How can an antibody grip a patch of protein that mixes greasy side chains with polar and charged ones? Burying the first kind is generally favorable, while burying the second costs hydration that a well-placed partner has to repay. The target here is NrdH-redoxin, and the binder is an antibody Fv.

Target sequence: MTIYTSPSCTNCQALKAYLKNKGIDFKEIDVSIDQDAFSKVVIKTKKMELPIIEYKDKYLVGFNINEIEKLYE

Starting design: VH: QVQLQQSGPELVKPGASVKISCKASGYTDILDSFSWVKQRPGEGPEWIGRIFPYFDYISSTGKFKDKATLTADKSSNTAYIHLSSLTSEDSAVYFCARGRLGKPLDYWGQGTTLTVSS VL: DIQMTQSPASLSASVGEAVTITCRLSENVYNYLAWYQQKQGKSPQLLVYRASNLAEGVPSRFSGSGSGTQFSLKINSLQPEDFGTYYCQHHPFLSMTFGGGTKLEIK

Folding the sequences together gives this model.
Amino acid sequence: MTIYTSPSCTNCQALKAYLKNKGIDFKEIDVSIDQDAFSKVVIKTKKMELPIIEYKDKYLVGFNINEIEKLYE
Amino acid sequence: QVQLQQSGPELVKPGASVKISCKASGYTDILDSFSWVKQRPGEGPEWIGRIFPYFDYISSTGKFKDKATLTADKSSNTAYIHLSSLTSEDSAVYFCARGRLGKPLDYWGQGTTLTVSS
Amino acid sequence: DIQMTQSPASLSASVGEAVTITCRLSENVYNYLAWYQQKQGKSPQLLVYRASNLAEGVPSRFSGSGSGTQFSLKINSLQPEDFGTYYCQHHPFLSMTFGGGTKLEIK
Repeated sequence: MTIYTSPSCTNCQALKAYLKNKGIDFKEIDVSIDQDAFSKVVIKTKKMELPIIEYKDKYLVGFNINEIEKLYE
Repeated sequence: QVQLQQSGPELVKPGASVKISCKASGYTDILDSFSWVKQRPGEGPEWIGRIFPYFDYISSTGKFKDKATLTADKSSNTAYIHLSSLTSEDSAVYFCARGRLGKPLDYWGQGTTLTVSS
Repeated sequence: DIQMTQSPASLSASVGEAVTITCRLSENVYNYLAWYQQKQGKSPQLLVYRASNLAEGVPSRFSGSGSGTQFSLKINSLQPEDFGTYYCQHHPFLSMTFGGGTKLEIK
């Protein structure tokens, strides 16, 4: 699981806390550092919002627990 | 090649409003933005804000929150800045500039001179 | 709020000399710093992006360097067309900030 975040993003902190509490391993891309990575996911999702979750070529925009849990089905 | 053409100079009275346009020619892309930059005589440029027309997404500085409204018309590749409640402090050259997400301002319009005079 | 300081504020130099202009920032901006040239009565023109990359058509006598909080623009062998004002710019994802400028005048 790869997540796209920024330091100033409140929902990004909530997502990280949720994933850590569930014991879900993730790779974090800070889009304030890697703006090219952000441009690529904005093209794929058609949304300029954070956080973004990438898992097995699927993308979720925003922090929604129900949608995250569907990724593991 | 991108070219930006701005509307002509404006002479207005204090308290009025004005709308400045910026038309882009050439290819545009979902990551393209229009930025607006204010420059008073003898001063450096000051970034007002930008619009990403594809996303209808606007970012701007708090200083201009109640002064400037950014809009765009995707069908005509034209961006607009609406300036309200004008004072002499708003007298400046206003530039539009194209940038892409994560990129600097690589194409600039010719500037529009706004003069607010009693 | 990021603080940006250009130095010097003004500089006099002769054709053929080399000059260096600096930009200091209050925060780490990695390599997201650009340099612009503005001649009187004209719009700014992009010279350098991402600290060290020359924009299309910019002469090789221009070079940018630096990272983090301190950046430099160097102009080797000044030409008559190089006189004007130079601005650094920090361009993060959501906002942009310009430096106060460096006026380069002929001696």

All structures and binding outcomes here come from computational prediction, not from measurement. The prefixes H: and L: mark the binder's heavy and light chains, target residues carry no prefix, and numbering runs sequentially along each chain.

In the starting model, H:Ile30 and H:Leu31 lie against a target helix around Ile43. The CDR-H2 aromatics cover the loop from Lys46 to Met48, while H:Leu101 and L:Phe93 both meet Phe38 and Met48. L:Tyr30 touches Ile33, L:Tyr32 hydrogen-bonds to the target backbone, and L:Arg50 pairs with Asp36. Each candidate is built from the running best and compared with it.

## Candidate 1

Q: What happens with H:Y57I and L:Y32K?

A: Binding is predicted to weaken, and the starting design stays. Before the change, H:Tyr57 in CDR-H2 rests on Met48, and L:Tyr32 in CDR-L1 lies against Gln35 while hydrogen-bonding to the backbone of Ile33 and Gln35. The candidate has no reliable pose, so neither mutation can be singled out.

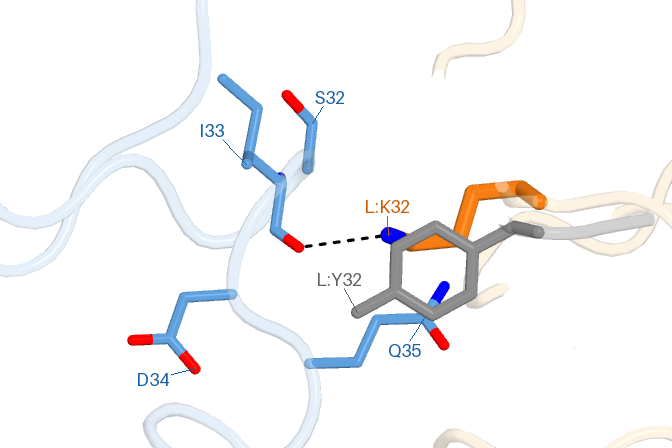
L:Y32K near target Ile33 and Gln35, with the old side chain gray, the new one orange and target residues blue. Each close-up shows one of several predicted models, with close polar atoms joined by dashes; the text follows the consensus of the predictions, so the two can differ.

## Candidate 2

Q: How do H:Y57W, H:L101P and L:Y32R fare together?

A: Predicted binding weakens sharply, and all are discarded. No dependable pose emerges. Proline might distort CDR-H3, where H:Leu101 touches Phe38, Ser39 and Met48, but the bulkier ring at H:57 or the loss of L:Tyr32 could also be responsible.

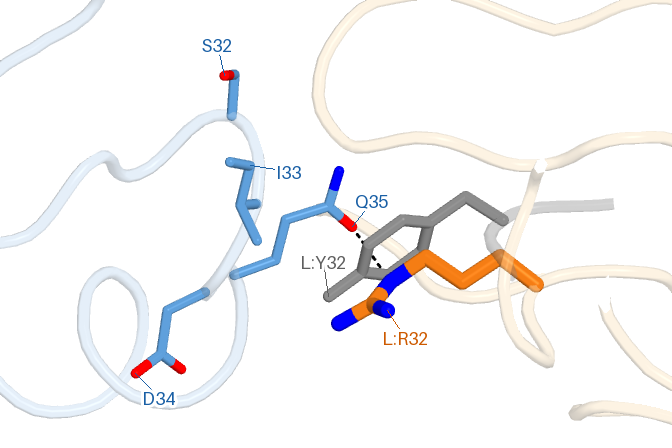
L:Y32R beside the target stretch from Ser32 to Gln35.

## Candidate 3

Q: What does H:L101K do alone?

A: It is predicted to weaken binding greatly and is dropped. The model cannot place this candidate with confidence, but the mutation is isolated. Leucine sits against Phe38 and Met48, so a likely explanation is that lysine brings a charge into nonpolar surroundings with nothing to compensate it.

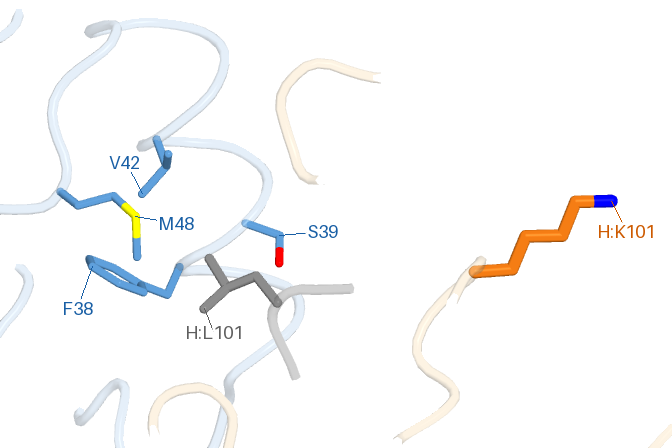
H:L101K laid onto the earlier design's pose, with target Phe38, Ser39, Val42 and Met48.

## Candidate 4

Q: What follows from H:Y54D with L:F93L?

A: Predicted binding is about the same, so the running best stands. H:Tyr54 leans on Lys46, whereas aspartate finds no lasting contact despite its complementary charge. In CDR-L3, leucine keeps Phe38 and exchanges Met48 for Val31 and Gln35. H:Ile30 also shifts from Ile43 to Lys46. Gains and losses may cancel.

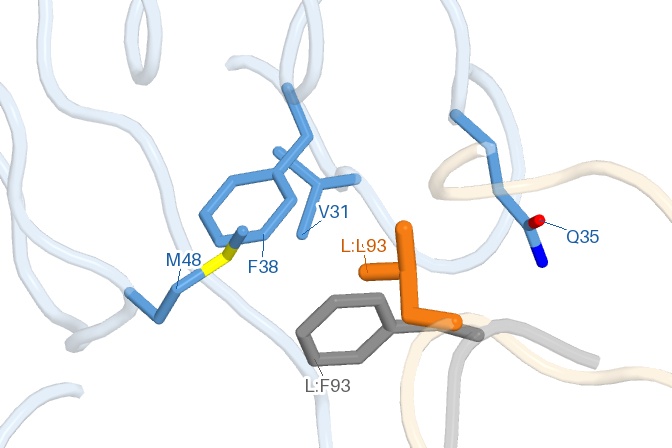
L:F93L with target Val31, Gln35, Phe38 and Met48.

## Candidate 5

Q: What is the effect of H:Y57K?

A: This mutation is predicted to strengthen binding, and it becomes part of the running best. Like tyrosine, lysine lies against Met48, but it also forms a salt bridge with Glu49. Its hydrocarbon stem and charged tip plausibly suit these adjacent nonpolar and acidic residues. Elsewhere, L:Phe93 gains Ser32 and H:Leu101 stops packing against Ser39.

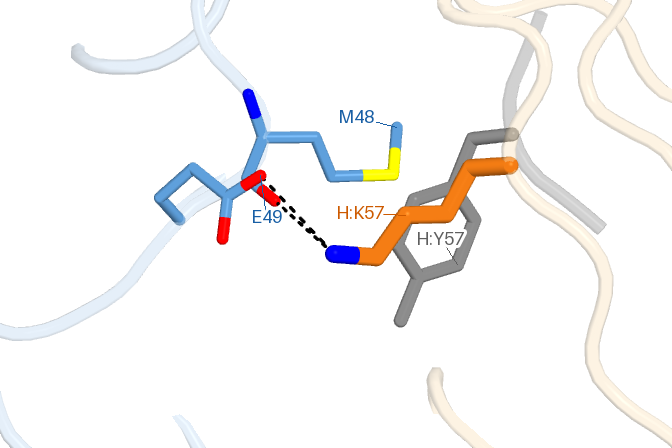
H:Y57K beside target Met48 and Glu49.

## Candidate 6

Q: How does the design respond to H:K57R and H:L101R?

A: Weaker binding is predicted, and neither is kept. H:Arg57 still touches Met48 and hydrogen-bonds to its backbone, but the Glu49 salt bridge is gone. H:Leu101, by now nestled against Phe38, Val42 and Met48 with a backbone hydrogen bond to Ser39, gives way to an arginine that only grazes Ser39 and Ile43. L:Phe93 trades Val31 and Ser32 for Met48. The lost leucine packing is a reasonable suspect, though either mutation may contribute.

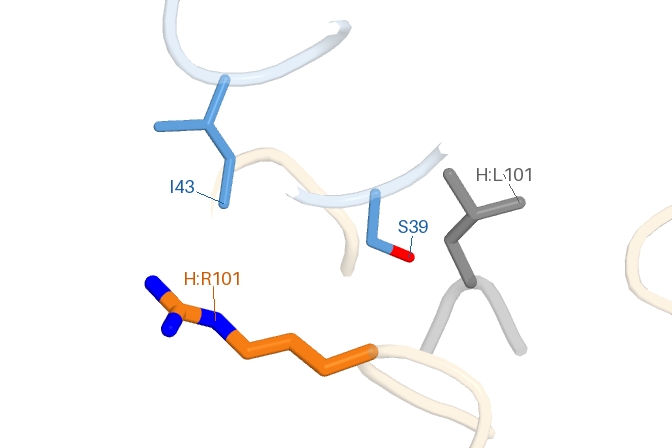
H:L101R near target Ser39 and Ile43, with the old binder laid onto the new pose.

## Candidate 7

Q: What comes of H:I30R, H:F55R and H:L101S?

A: The prediction is for much weaker binding, leaving the running best unchanged. There is no trustworthy pose. H:Ile30 in CDR-H1 had covered Ile43, H:Phe55 had spanned Val42 and Lys46 through Met48, and serine is too small to replace H:Leu101. Stripping so much nonpolar surface probably hurts, and the arginines may be unwelcome near the target's lysines, but the effects cannot be separated.

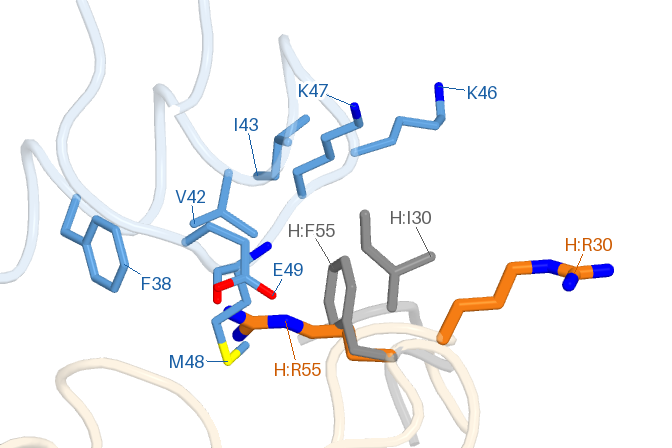
H:F55R and H:I30R laid onto the earlier design's pose, with target residues including Val42, Ile43, Lys46, Lys47 and Met48.

## Candidate 8

Q: What do L:P92N and L:F93Y do in CDR-L3?

A: Together they are predicted to strengthen binding, and both carry forward. Position L:92 only brushes Gln35, before and after. L:Tyr93 retains Val31 and Phe38 and adds a hydrogen bond to Ser6, while giving up phenylalanine's contacts with Ser32 and Gln35. The new hydroxyl may help, or removing proline may let the loop settle differently.

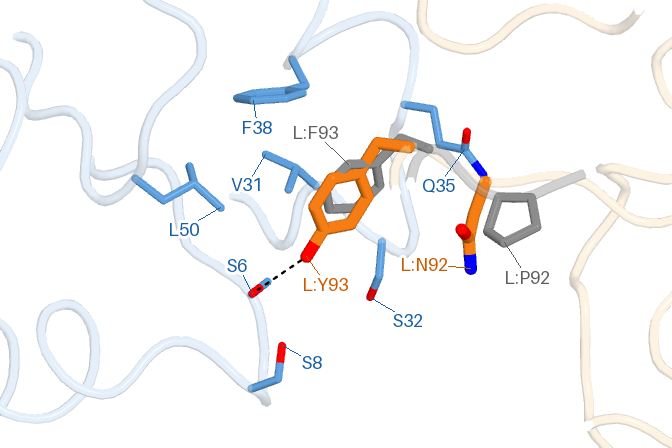
L:F93Y and L:P92N with target residues including Ser6, Val31, Gln35 and Phe38.

## Candidate 9

Q: What does the substitution H:L101V bring?

A: It is predicted to weaken binding, so leucine stays. Valine keeps Phe38 and the backbone hydrogen bond to Ser39 but no longer reaches Val42 or Met48. A salt bridge between H:Lys103 and Asp36 also disappears. Being nonpolar seems insufficient here without leucine's length.

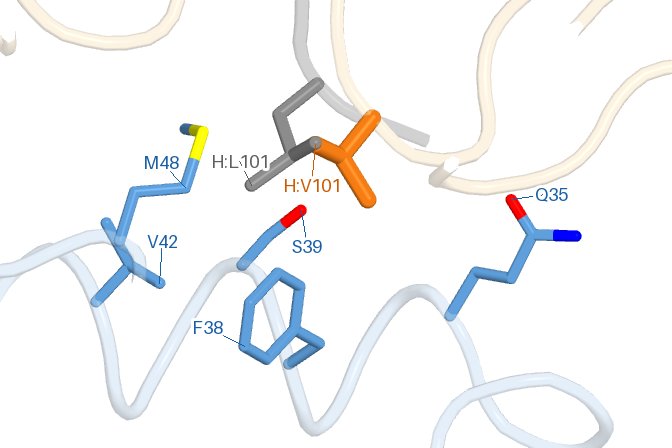
H:L101V with target residues including Phe38, Ser39, Val42 and Met48.

## Candidate 10

Q: What about H:G102S in CDR-H3?

A: Predicted binding hardly changes, and the mutation is not adopted. Glycine skims Gln35 and Ser39, while serine sits against Gln35 and hydrogen-bonds to Asp36 and Ser39. The added contacts do not explain the flat result, though the new bonds may merely replace bonds to water.

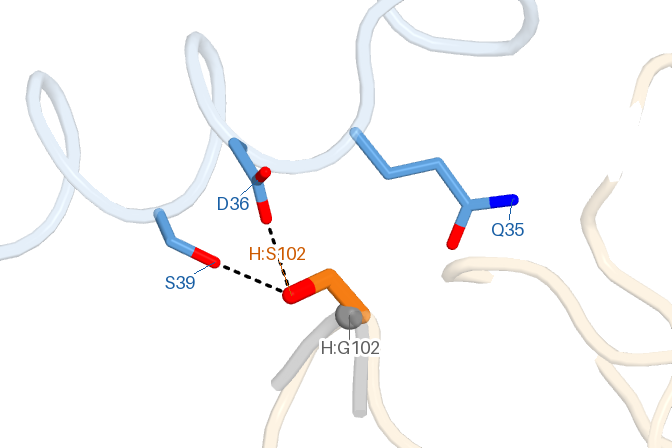
H:G102S with target Gln35, Asp36 and Ser39.

## Candidate 11

Q: How does the combination of H:K103Y, L:Y32N and L:Y93L perform?

A: Binding weakens in the prediction, and the set is discarded. Tyrosine at H:103 makes only glancing contact with Asp36, where lysine formed a salt bridge. L:Asn32 hydrogen-bonds to Gln35 but lacks tyrosine's packing and its bonds to the target backbone. L:Leu93 keeps Val31 and Phe38 but cannot bond to Ser6. Any of these losses could matter.

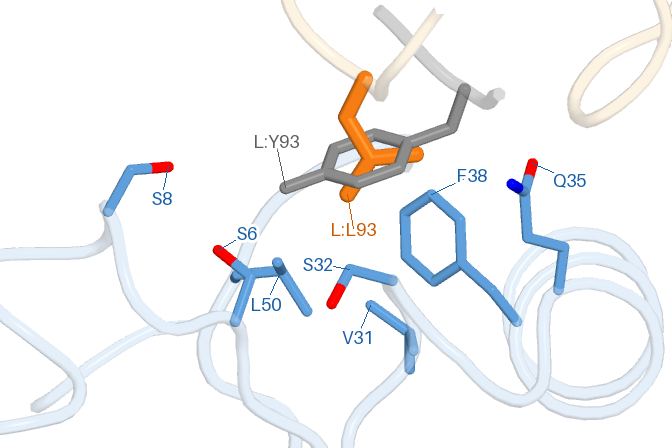
L:Y93L with target residues including Ser6, Val31 and Phe38.

## Candidate 12

Q: What results from L:H91Y?

A: The model leaves binding essentially unchanged, and histidine remains. This CDR-L3 residue makes a backbone hydrogen bond with Gln35, which tyrosine scarcely contacts. That bond apparently contributes little, or its loss is offset in a way the contacts do not show.

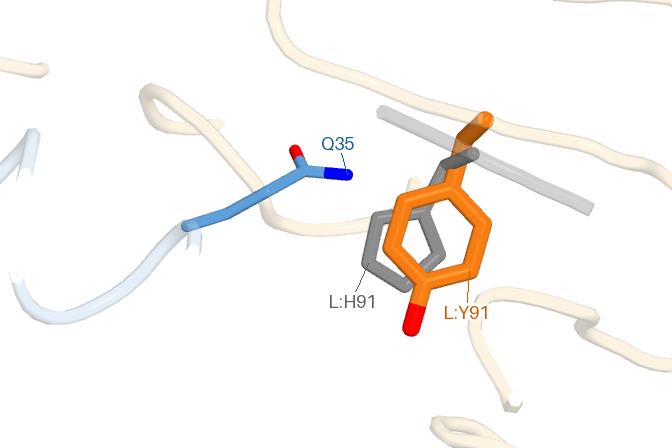
L:H91Y beside target Gln35.

## Candidate 13

Q: What is the outcome of H:L31K with H:F52T?

A: The pair is predicted to weaken binding severely and is set aside. H:Leu31 had rested on the helix at Ser39, Val42 and Ile43, and H:Phe52 on Met48. A charge against that helix and a smaller side chain beside methionine are both plausible liabilities, but no reliable pose is available to check.

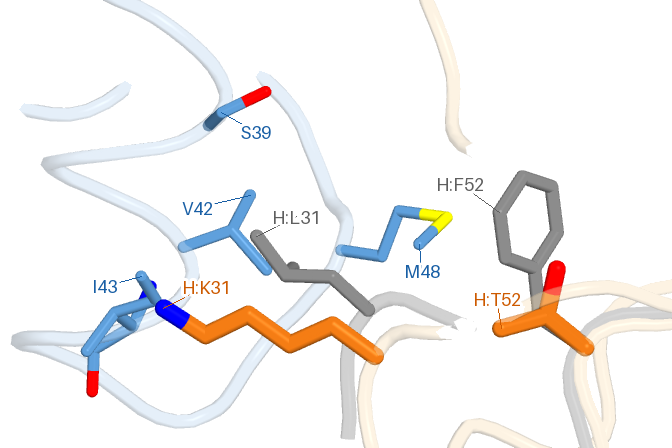
H:L31K and H:F52T laid onto the earlier design's pose, with target Ser39, Val42, Ile43 and Met48.

## Candidate 14

Q: What changes with H:K103R?

A: Predicted binding holds about level, so lysine is retained. Arginine preserves the salt bridge from CDR-H3 to Asp36, although H:Leu101 loses touch with Met48. Either positive side chain appears able to serve this aspartate.

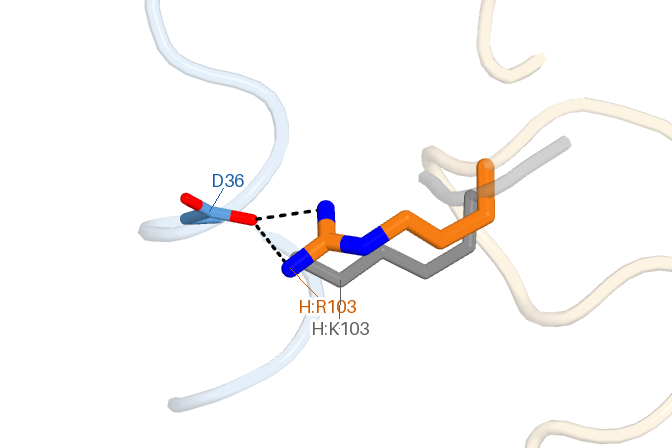
H:K103R beside target Asp36.

## Candidate 15

Q: What do H:R100L, H:G102S and L:Y93F do together?

A: They are predicted to strengthen binding, and this candidate becomes the running best. Neither residue at H:100 holds a steady contact with the target. H:Ser102 fits against Gln35 and hydrogen-bonds to its backbone and to Ser39, where glycine made only light contact. L:Phe93 gives up the hydrogen bond to Ser6 but nestles among Ser6, Val31, Ser32, Phe38 and Leu50, with a backbone hydrogen bond to Gln35. H:Ile30 gains Lys46, and the bridge from H:Lys57 to Glu49, which had lapsed, returns.

Serine alone made no clear difference earlier, so the gain probably involves the other mutations or their combination. It also shows that the design can improve without the hydroxyl at L:93.

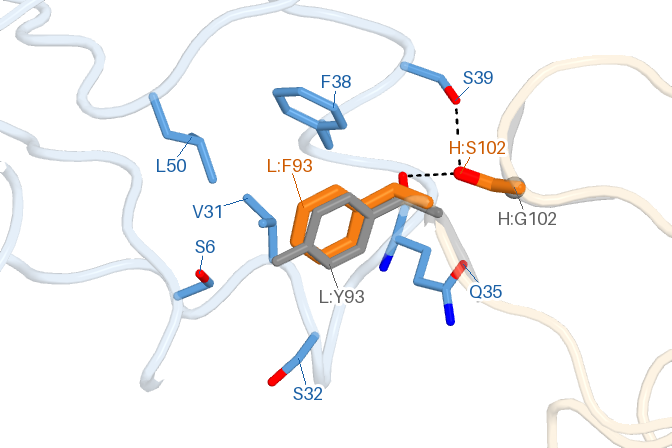
L:Y93F and H:G102S with target residues including Val31, Gln35, Phe38, Ser39 and Leu50.

## The overall best

Candidate 15 is the overall best, with a confidently modelled interface and far stronger predicted binding than the start. Its net mutations are H:Y57K, H:R100L, H:G102S and L:P92N.

Final design: VH: QVQLQQSGPELVKPGASVKISCKASGYTDILDSFSWVKQRPGEGPEWIGRIFPYFDKISSTGKFKDKATLTADKSSNTAYIHLSSLTSEDSAVYFCARGLLSKPLDYWGQGTTLTVSS VL: DIQMTQSPASLSASVGEAVTITCRLSENVYNYLAWYQQKQGKSPQLLVYRASNLAEGVPSRFSGSGSGTQFSLKINSLQPEDFGTYYCQHHNFLSMTFGGGTKLEIK

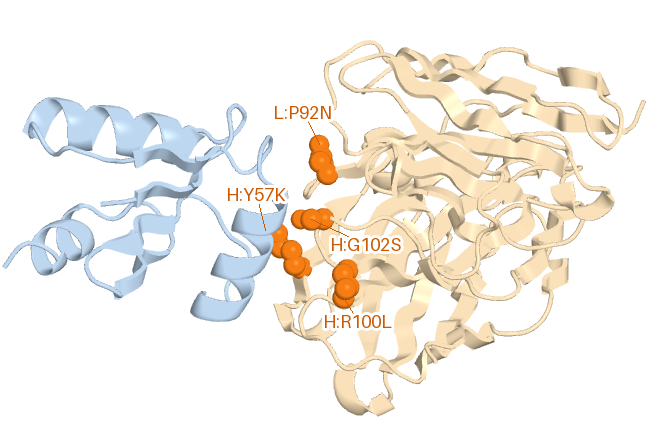
The whole final complex, with the target pale blue, the binder pale orange and side chains that differ from the start as orange spheres.

## What this target wants

The predictions favor nonpolar cover over Phe38, Val42, Ile43 and Met48. The clearest case is leucine at H:101, where lysine and the shorter valine each weaken predicted binding on their own. H:Ile30, H:Leu31, H:Phe52 and H:Phe55 extend that cover, though they are changed only in combinations. L:93 suits a hydrophobic side chain against Val31 and Phe38, with phenylalanine in the best design.

Positive charge is favored where it meets an acid: lysine at H:57 for Glu49, and lysine or arginine at H:103 for Asp36, which L:Arg50 also engages. Around Gln35, the best design uses a small serine at H:102 and keeps L:Tyr32, whose replacements appear only in candidates with weaker predicted binding.

The predictions argue against putting charges on the nonpolar patch, shrinking the side chains that cover it, or assuming that an extra hydrogen bond will by itself bring a gain.